# Mutating a minibinder against a Cytophagales restriction endonuclease

The target is a restriction endonuclease from Cytophagales, possibly just one domain of it.

Target sequence: MTNKEAYKLISVLMDIQASAGTKLEHAKNQTLKNASAFIEAYNDKLEDLNIDYCSTDDKGNIIRTAQGHYLFTKDNQRALSKELKKFMDSDVIVPFEIVSTGDKKGLSEPLVEYLAQAGFVRERLRVV

Starting binder: MKLIHRGVEIDESKIKFSKDFLKVFDEAEKLAESFDDDVLYIQFGFAQWNDGTLAPLIKVVTEDGTYYFVRR

Modelled complex:
């Protein structure tokens, strides 16, 4: 599983509104709980990349805007873009277990299709 | 309610809210794969609302400015 695939699944799961007490709610909440270490490692890696490319003063101190944002040169923004793409295409270091469900009530067809592809929604196989 | 990313409050005038994160992600991914010179980089991150609720945050940095996409 790539960081891109993991980020997409976790972010889509955060977007799902599941009714209380359903199997859908249980599967969502358990999967998000299992992903806590992934989210922490993912955020730390993004911070490391931002720090690697941000501007520093003559003493090596990180330069920040008045709002607290990192400052970048345009050349370093382009370099950061390349590294962000490589990171998103790389495999997760901290994998997590997906708790699957057959409960798809209230989910749109495009969302069910994605969640089935991602391994969160189980679909029955029918033998003809 | 305020959105905080890595200890920094995000300017609400730069936030674009969406009801459907799957669509927002697919659009942002297409933009990241484009060779449009106006887009400098895109960061797919996680942020927190000031009540501690975790949310996905897509940061799009362009020649014209920085924009954020979040689900509300």
């Amino acid at each position: 599983m790539t960081n891109k695939e993991a980020y997409k699944l976790i972010s889509v799961l955060m977007d799902i509104q599941a009714s209380a007490g359903t199997k859908l709610e249980h599967a969502k909440n358990q999967t998000l709980k299992n992903a806590s270490a992934f989210i922490e490692a993912y955020n730390d890696k993004l911070e490391d990349l931002n720090i690697d490319y941000c501007s520093t003063d003559d003493k090596g101190n990180i330069i920040r805007t008045a709002q607290g944002h990192y400052l970048f040169t345009k050349d370093n923004q382009r370099a950061l873009s390349k590294e962000l793409k490589k990171f998103m295409d790389s495999d997760v270091i901290v994998p997590f277990e997906i708790v699957s469900t057959g409960d798809k009530k209230g989910l749109s067809e495009p969302l069910v299709e994605y969640l089935a592809q991602a391994g969160f929604v189980r679909e029955r196989l029918r033998v003809v | 309610m305020k959105l905080i990313h890595r200890g920094v409050e995000i300017d609400e005038s730069k936030i674009k809210f969406s009801k459907d994160f799957l669509k927002v992600f697919d659009e942002a991914e297409k933009l990241a794969e484009s060779f449009d010179d106006d887009v400098l980089y895109i960061q797919f991150g996680f942020a927190q609302w000031n009540d501690g609720t975790l949310a996905p945050l897509i940061k799009v940095v362009t020649e014209d400015g920085t924009y954020y996409f979040v689900r509300r």

Every structure and outcome here was predicted by computation, and no binding was measured in the lab.

## Step 1: K19E and P56L

The calculation disfavored K19E with P56L. The binder's Lys19 had only grazed the target's Asp15, and glutamate made no lasting contact. On the third strand, Leu56 kept proline's packing against the target's Ser11 and Met14 and added Tyr7. However, the binder's Phe21 lost its hold on Asp15, which may have outweighed that gain.

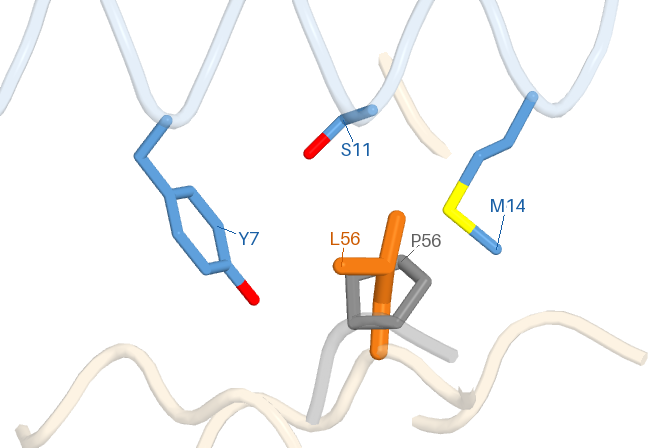
P56L beside the target's Tyr7, Ser11 and Met14, with the old side chain gray, the new one orange and target residues blue. These views use one predicted model apiece and draw its polar contacts as dashes; the text counts only contacts that most of the models share.

## Step 2: F44Y and R71A

F44Y with R71A was favored and became the template, the design on which later mutations were made. On the second strand, Tyr44 preserved phenylalanine's contacts with the target's Tyr7, Tyr42 and Met88, while also packing against and hydrogen bonding to Lys4. Ala71 gave up arginine's salt bridge to the target's Asp15, so that bridge appeared dispensable.

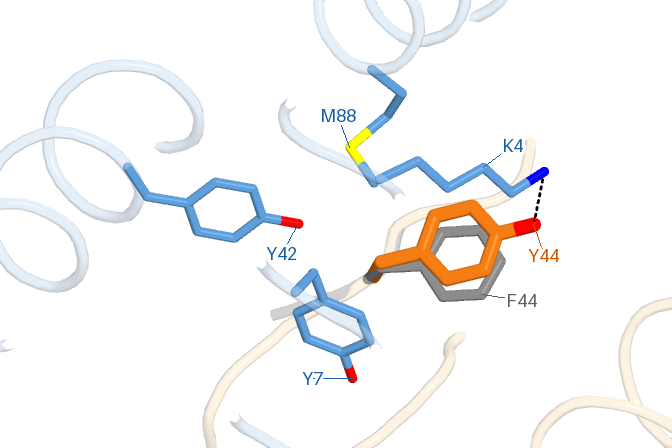
F44Y with the target's Lys4, Tyr7, Tyr42 and Met88.

## Step 3: P56M and E63W

P56M and E63W together were strongly disfavored. Met56 reached the target's Tyr7 but let go of Met14. The binder's loop residue Glu63 had formed salt bridges with the target's Lys74 and Arg78, whereas uncharged tryptophan merely brushed Lys74. Either loss could have mattered.

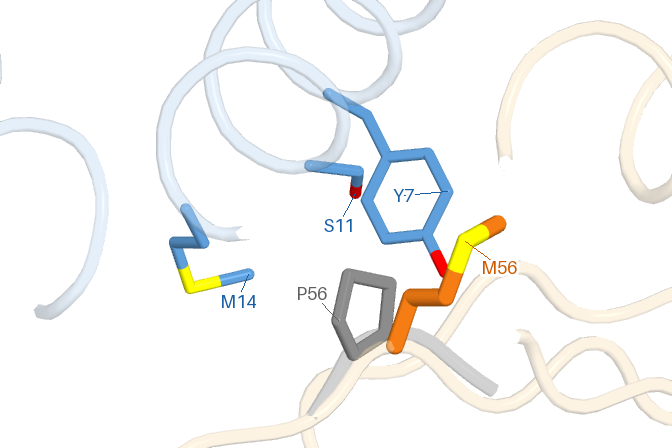
P56M with the target's Tyr7, Ser11 and Met14.

## Step 4: F21Y and E29W

The calculation came down heavily against F21Y with E29W, both in the binder's helix. Phe21 had lain along the target's Tyr7, Lys8, Ser11, Val12 and Asp15. Tyrosine kept only Ser11 and Asp15 and lost the backbone hydrogen bond to the latter. Trp29 packed on the target's Lys4 but could not replace glutamate's salt bridge.

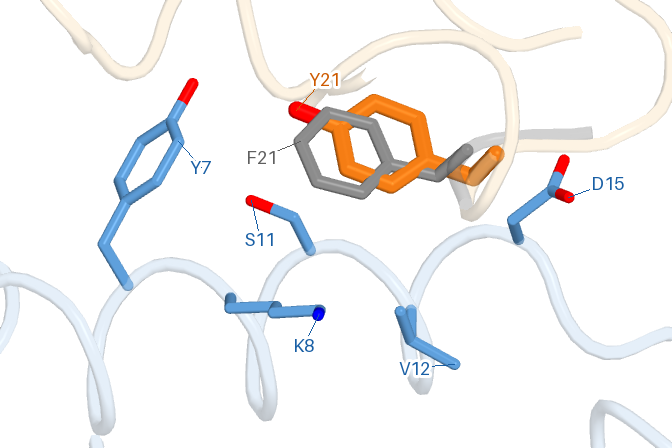
F21Y with the target's Tyr7, Lys8, Ser11, Val12 and Asp15.

## Step 5: I58E and E63Y

I58E with E63Y was also strongly disfavored. The complex could not be modelled with confidence, so the new contacts were unknown. Tyr63 removed the charge that had paired with the target's Lys74 and Arg78. Ile58 had hardly met the target's Tyr7, and a charge at this strand position may have disturbed the binder's own fold.

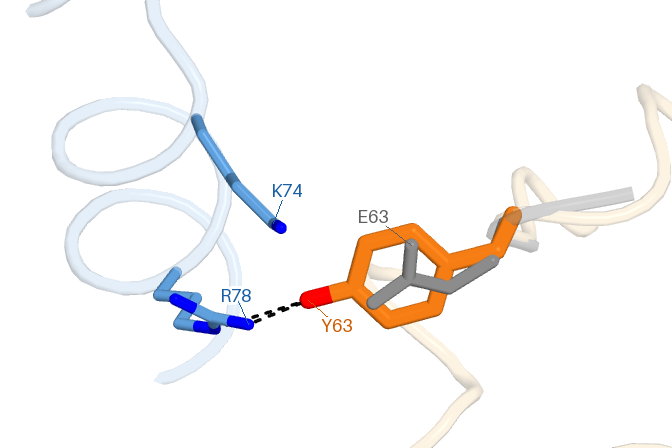
E63Y with the target's Lys74 and Arg78.

## Step 6: R6I and V61T

Pairing R6I with V61T was disfavored. From a binder loop, Arg6 had packed on the target's Glu47 and Asn50 and formed a salt bridge with Glu47. The shorter, neutral isoleucine held neither. Position 61 only skimmed the target's Gln77 before and after, making arginine's loss the likelier cause.

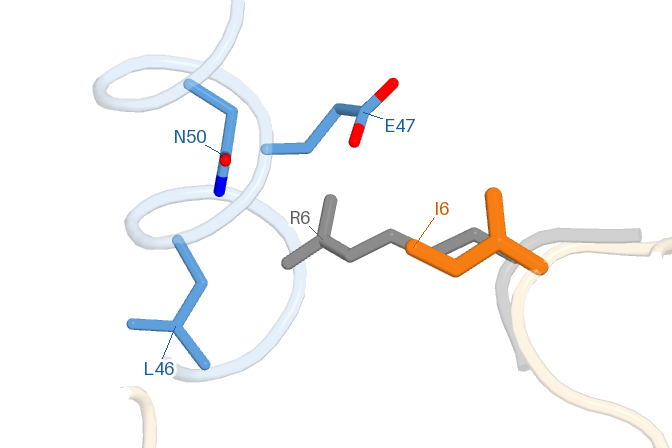
R6I with the target's Leu46, Glu47 and Asn50.

## Step 7: F21Y and L22Y

The calculation disfavored F21Y with L22Y by a wide margin. Tyr21 again lost the target's Tyr7 and Lys8 and the backbone hydrogen bond to Asp15. Leu22 had nestled among the target's Val12, Leu111 and Tyr114, while tyrosine lay against Pro110 and Leu111 instead. The larger side chains probably fitted this surface poorly.

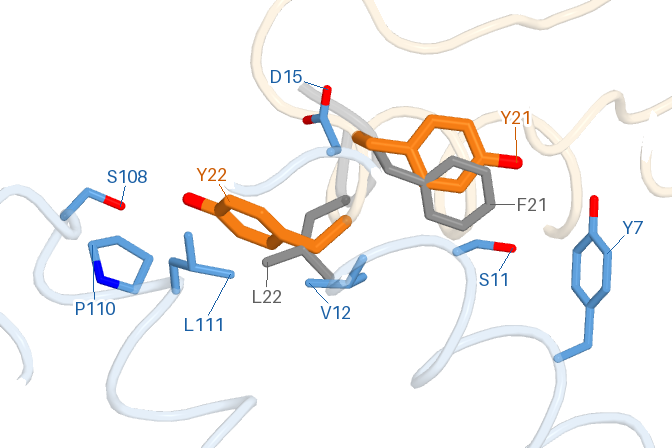
F21Y and L22Y with the target's Tyr7, Ser11, Val12, Asp15, Pro110 and Leu111.

## Step 8: E29D and E63H

E29D plus E63H was disfavored. Asp29, though shorter, maintained the salt bridge to the target's Lys4. His63 made no stable contact, and the missing bridges to the target's Lys74 and Arg78 offered the more plausible explanation.

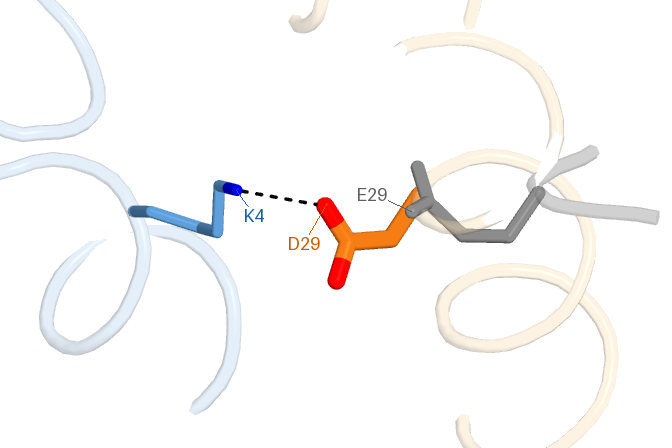
E29D with the target's Lys4.

## Step 9: F21K and L22F

F21K with L22F was heavily disfavored by the calculation. Of the ring's broad footprint on the target, Lys21 retained only packing on Asp15. Phe22 traded the target's Val12 and Tyr114 for Pro110, as tyrosine had, suggesting that a ring could not settle where leucine did.

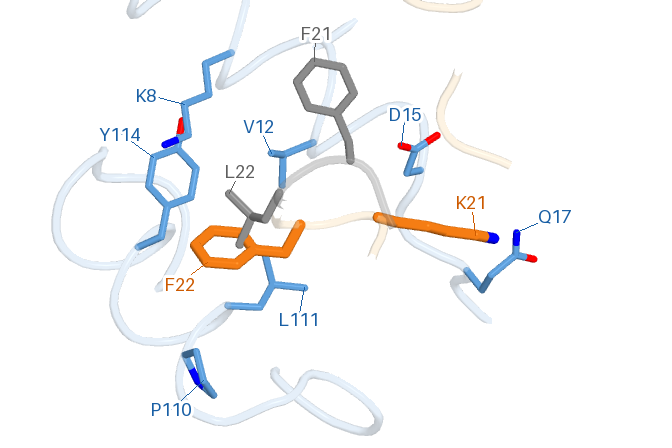
L22F and F21K with the target's Lys8, Val12, Asp15, Pro110, Leu111 and Tyr114.

## Step 10: Y41S and Q43F

The calculation was roughly indifferent to Y41S with Q43F, and the template stayed. On the second strand, Tyr41 had covered the target's Gln77, Leu80, Ser81 and Leu84. Serine left both leucines but hydrogen bonded to Gln77. Phe43 kept glutamine's packing on the target's Leu46 and Leu84 without its hydrogen bond to Asn50. Gains and losses may have cancelled.

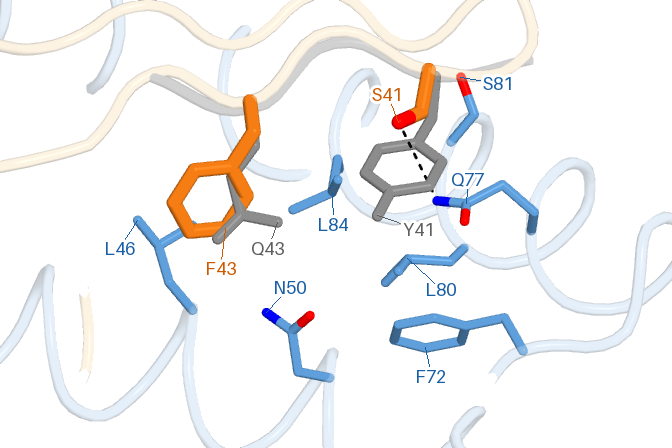
Y41S and Q43F with the target's Leu46, Asn50, Gln77, Leu80, Ser81 and Leu84.

## Step 11: Y41F and E63D

Y41F with E63D was disfavored. Phe41 touched the same target residues as tyrosine. Asp63 still paired with the target's Lys74 but no longer with Arg78, hinting that glutamate's length mattered as well as its charge.

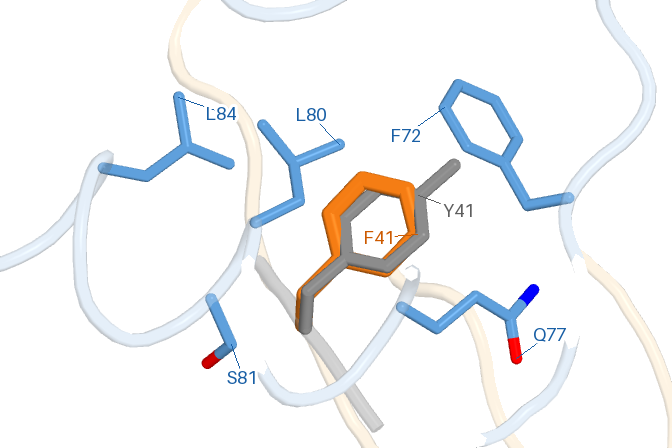
Y41F with the target's Gln77, Leu80, Ser81 and Leu84.

## Step 12: I10Y and I58V

The calculation went against I10Y with I58V. In a binder loop, Tyr10 packed on the target's His69, which isoleucine had only grazed. Val58 stayed at the fringe of the target's Tyr7. These contacts did not explain the result.

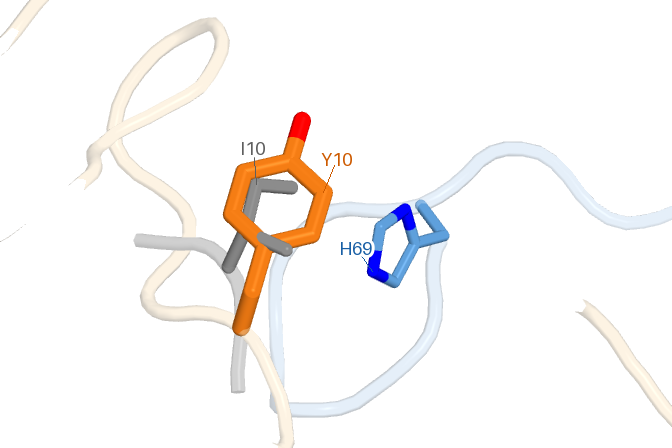
I10Y with the target's His69.

## Step 13: K14Q and Y41D

K14Q with Y41D was favored, giving a new template. The binder's position 14 had no steady target contact in either form. Asp41 abandoned the target's Leu80 and Leu84 but hydrogen bonded to both Gln77 and Ser81, polar partners well suited to a carboxylate. That was a plausible source of the gain, although neither mutation was tested alone.

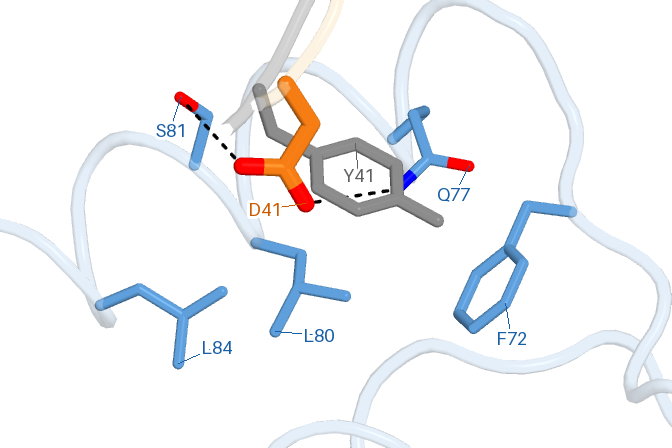
Y41D with the target's Gln77, Leu80, Ser81 and Leu84.

## Step 14: D41S and G45Q

D41S with G45Q was neither favored nor disfavored, and was not kept. Ser41 hydrogen bonded to the target's Gln77 but only packed on Ser81. Gln45 preserved glycine's hydrogen bond to the target's Tyr7, which ran through the binder's backbone and so needed no particular side chain.

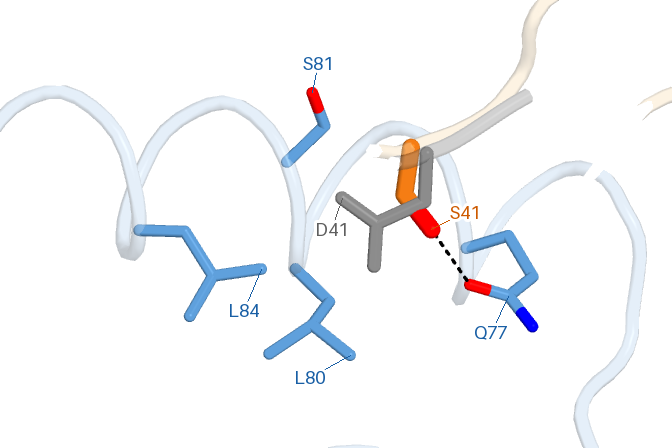
D41S with the target's Gln77, Leu80, Ser81 and Leu84.

## Step 15: Y44N and E63S

The calculation disfavored Y44N with E63S. Asn44 kept tyrosine's contacts with the target's Tyr7, Tyr42 and Met88, albeit with a smaller side chain. Ser63 lost the salt bridges to the target's Lys74 and Arg78, the more evident cost.

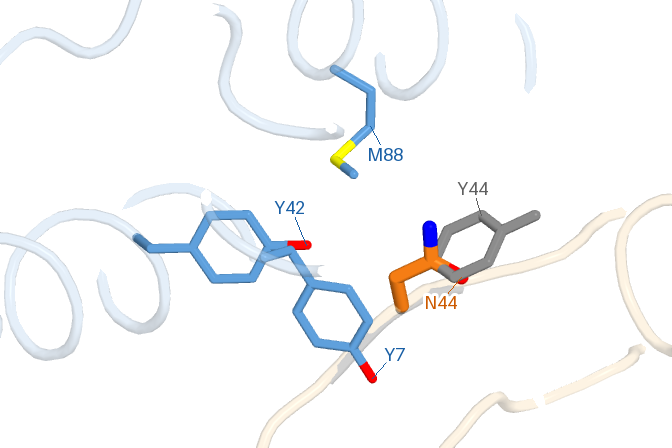
Y44N with the target's Tyr7, Tyr42 and Met88.

## Step 16: D41V and F46V

D41V with F46V came out about even, leaving the template unchanged. Val41 packed on the target's Gln77 and Ser81 without aspartate's hydrogen bonds. Phe46 had filled a largely hydrophobic patch formed by the target's Tyr7, Ile10, Met14, Ile39 and Tyr42, whereas valine scarcely reached Met14. Contacts gained elsewhere, including a backbone hydrogen bond from the binder's Leu40 to the target's Ser81, may have compensated.

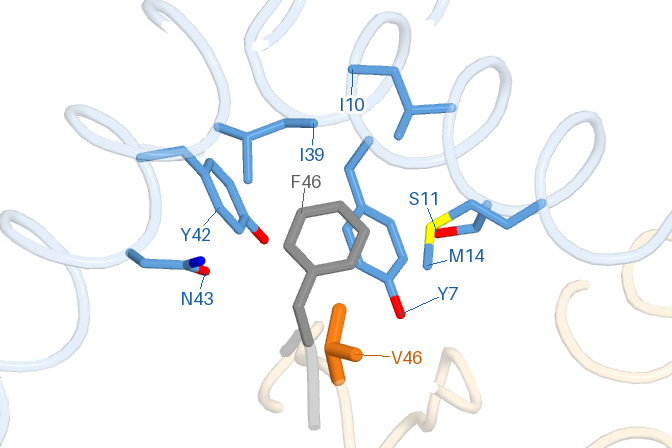
F46V with the target's Tyr7, Ile10, Met14, Ile39 and Tyr42.

## Step 17: D20T and E27K

The calculation favored D20T with E27K, and both were kept. The binder's loop residue Asp20 had sat near the target's Asp15, and neutral threonine presumably relieved that repulsion. Position 27, in the binder's helix, made no lasting target contact as glutamate or lysine, though an indirect contribution remained possible.

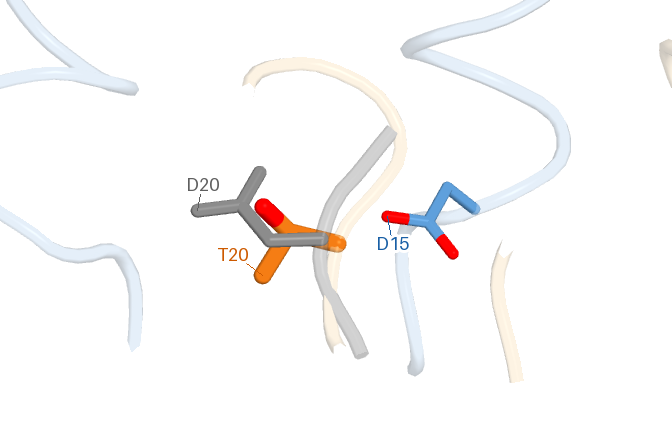
D20T with the target's Asp15.

## The resulting design

The best design came from step 17 and carried K14Q, D20T, E27K, Y41D, F44Y and R71A. The calculation strongly favored it over the start and predicted its interface with confidence.

Final binder: MKLIHRGVEIDESQIKFSKTFLKVFDKAEKLAESFDDDVLDIQYGFAQWNDGTLAPLIKVVTEDGTYYFVAR

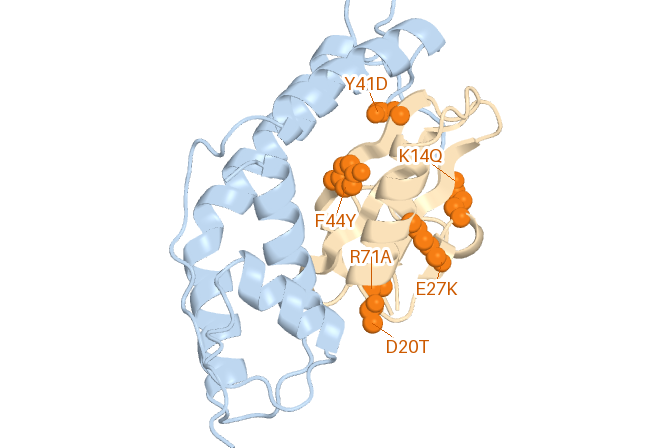
The final complex, with the target pale blue, the binder pale orange and side chains that differ from the start as orange spheres.

## What this target wants

Mutations always came in pairs, so preferences at single positions are inferences. The predictions favored Phe21 along the target's helix from Tyr7 to Asp15, Leu22 against Val12, Leu111 and Tyr114, and compact Pro56 against Ser11 and Met14. The binder's Tyr44 and Phe46 extended this packing, although losing the Phe46 ring was tolerated alongside D41V.

Around that core, the predictions favored complementary charges: the binder's Arg6 for the target's Glu47, an acid at binder position 29 for Lys4, and Glu63 for both Lys74 and Arg78. Binder position 41 accepted several side chains, with aspartate in the best design bonding to the target's Gln77 and Ser81.

The calculations argued against tyrosine or lysine at binder position 21, rings at 22, longer side chains at 56, an acid at 20 beside the target's Asp15, and every replacement tried for Glu63.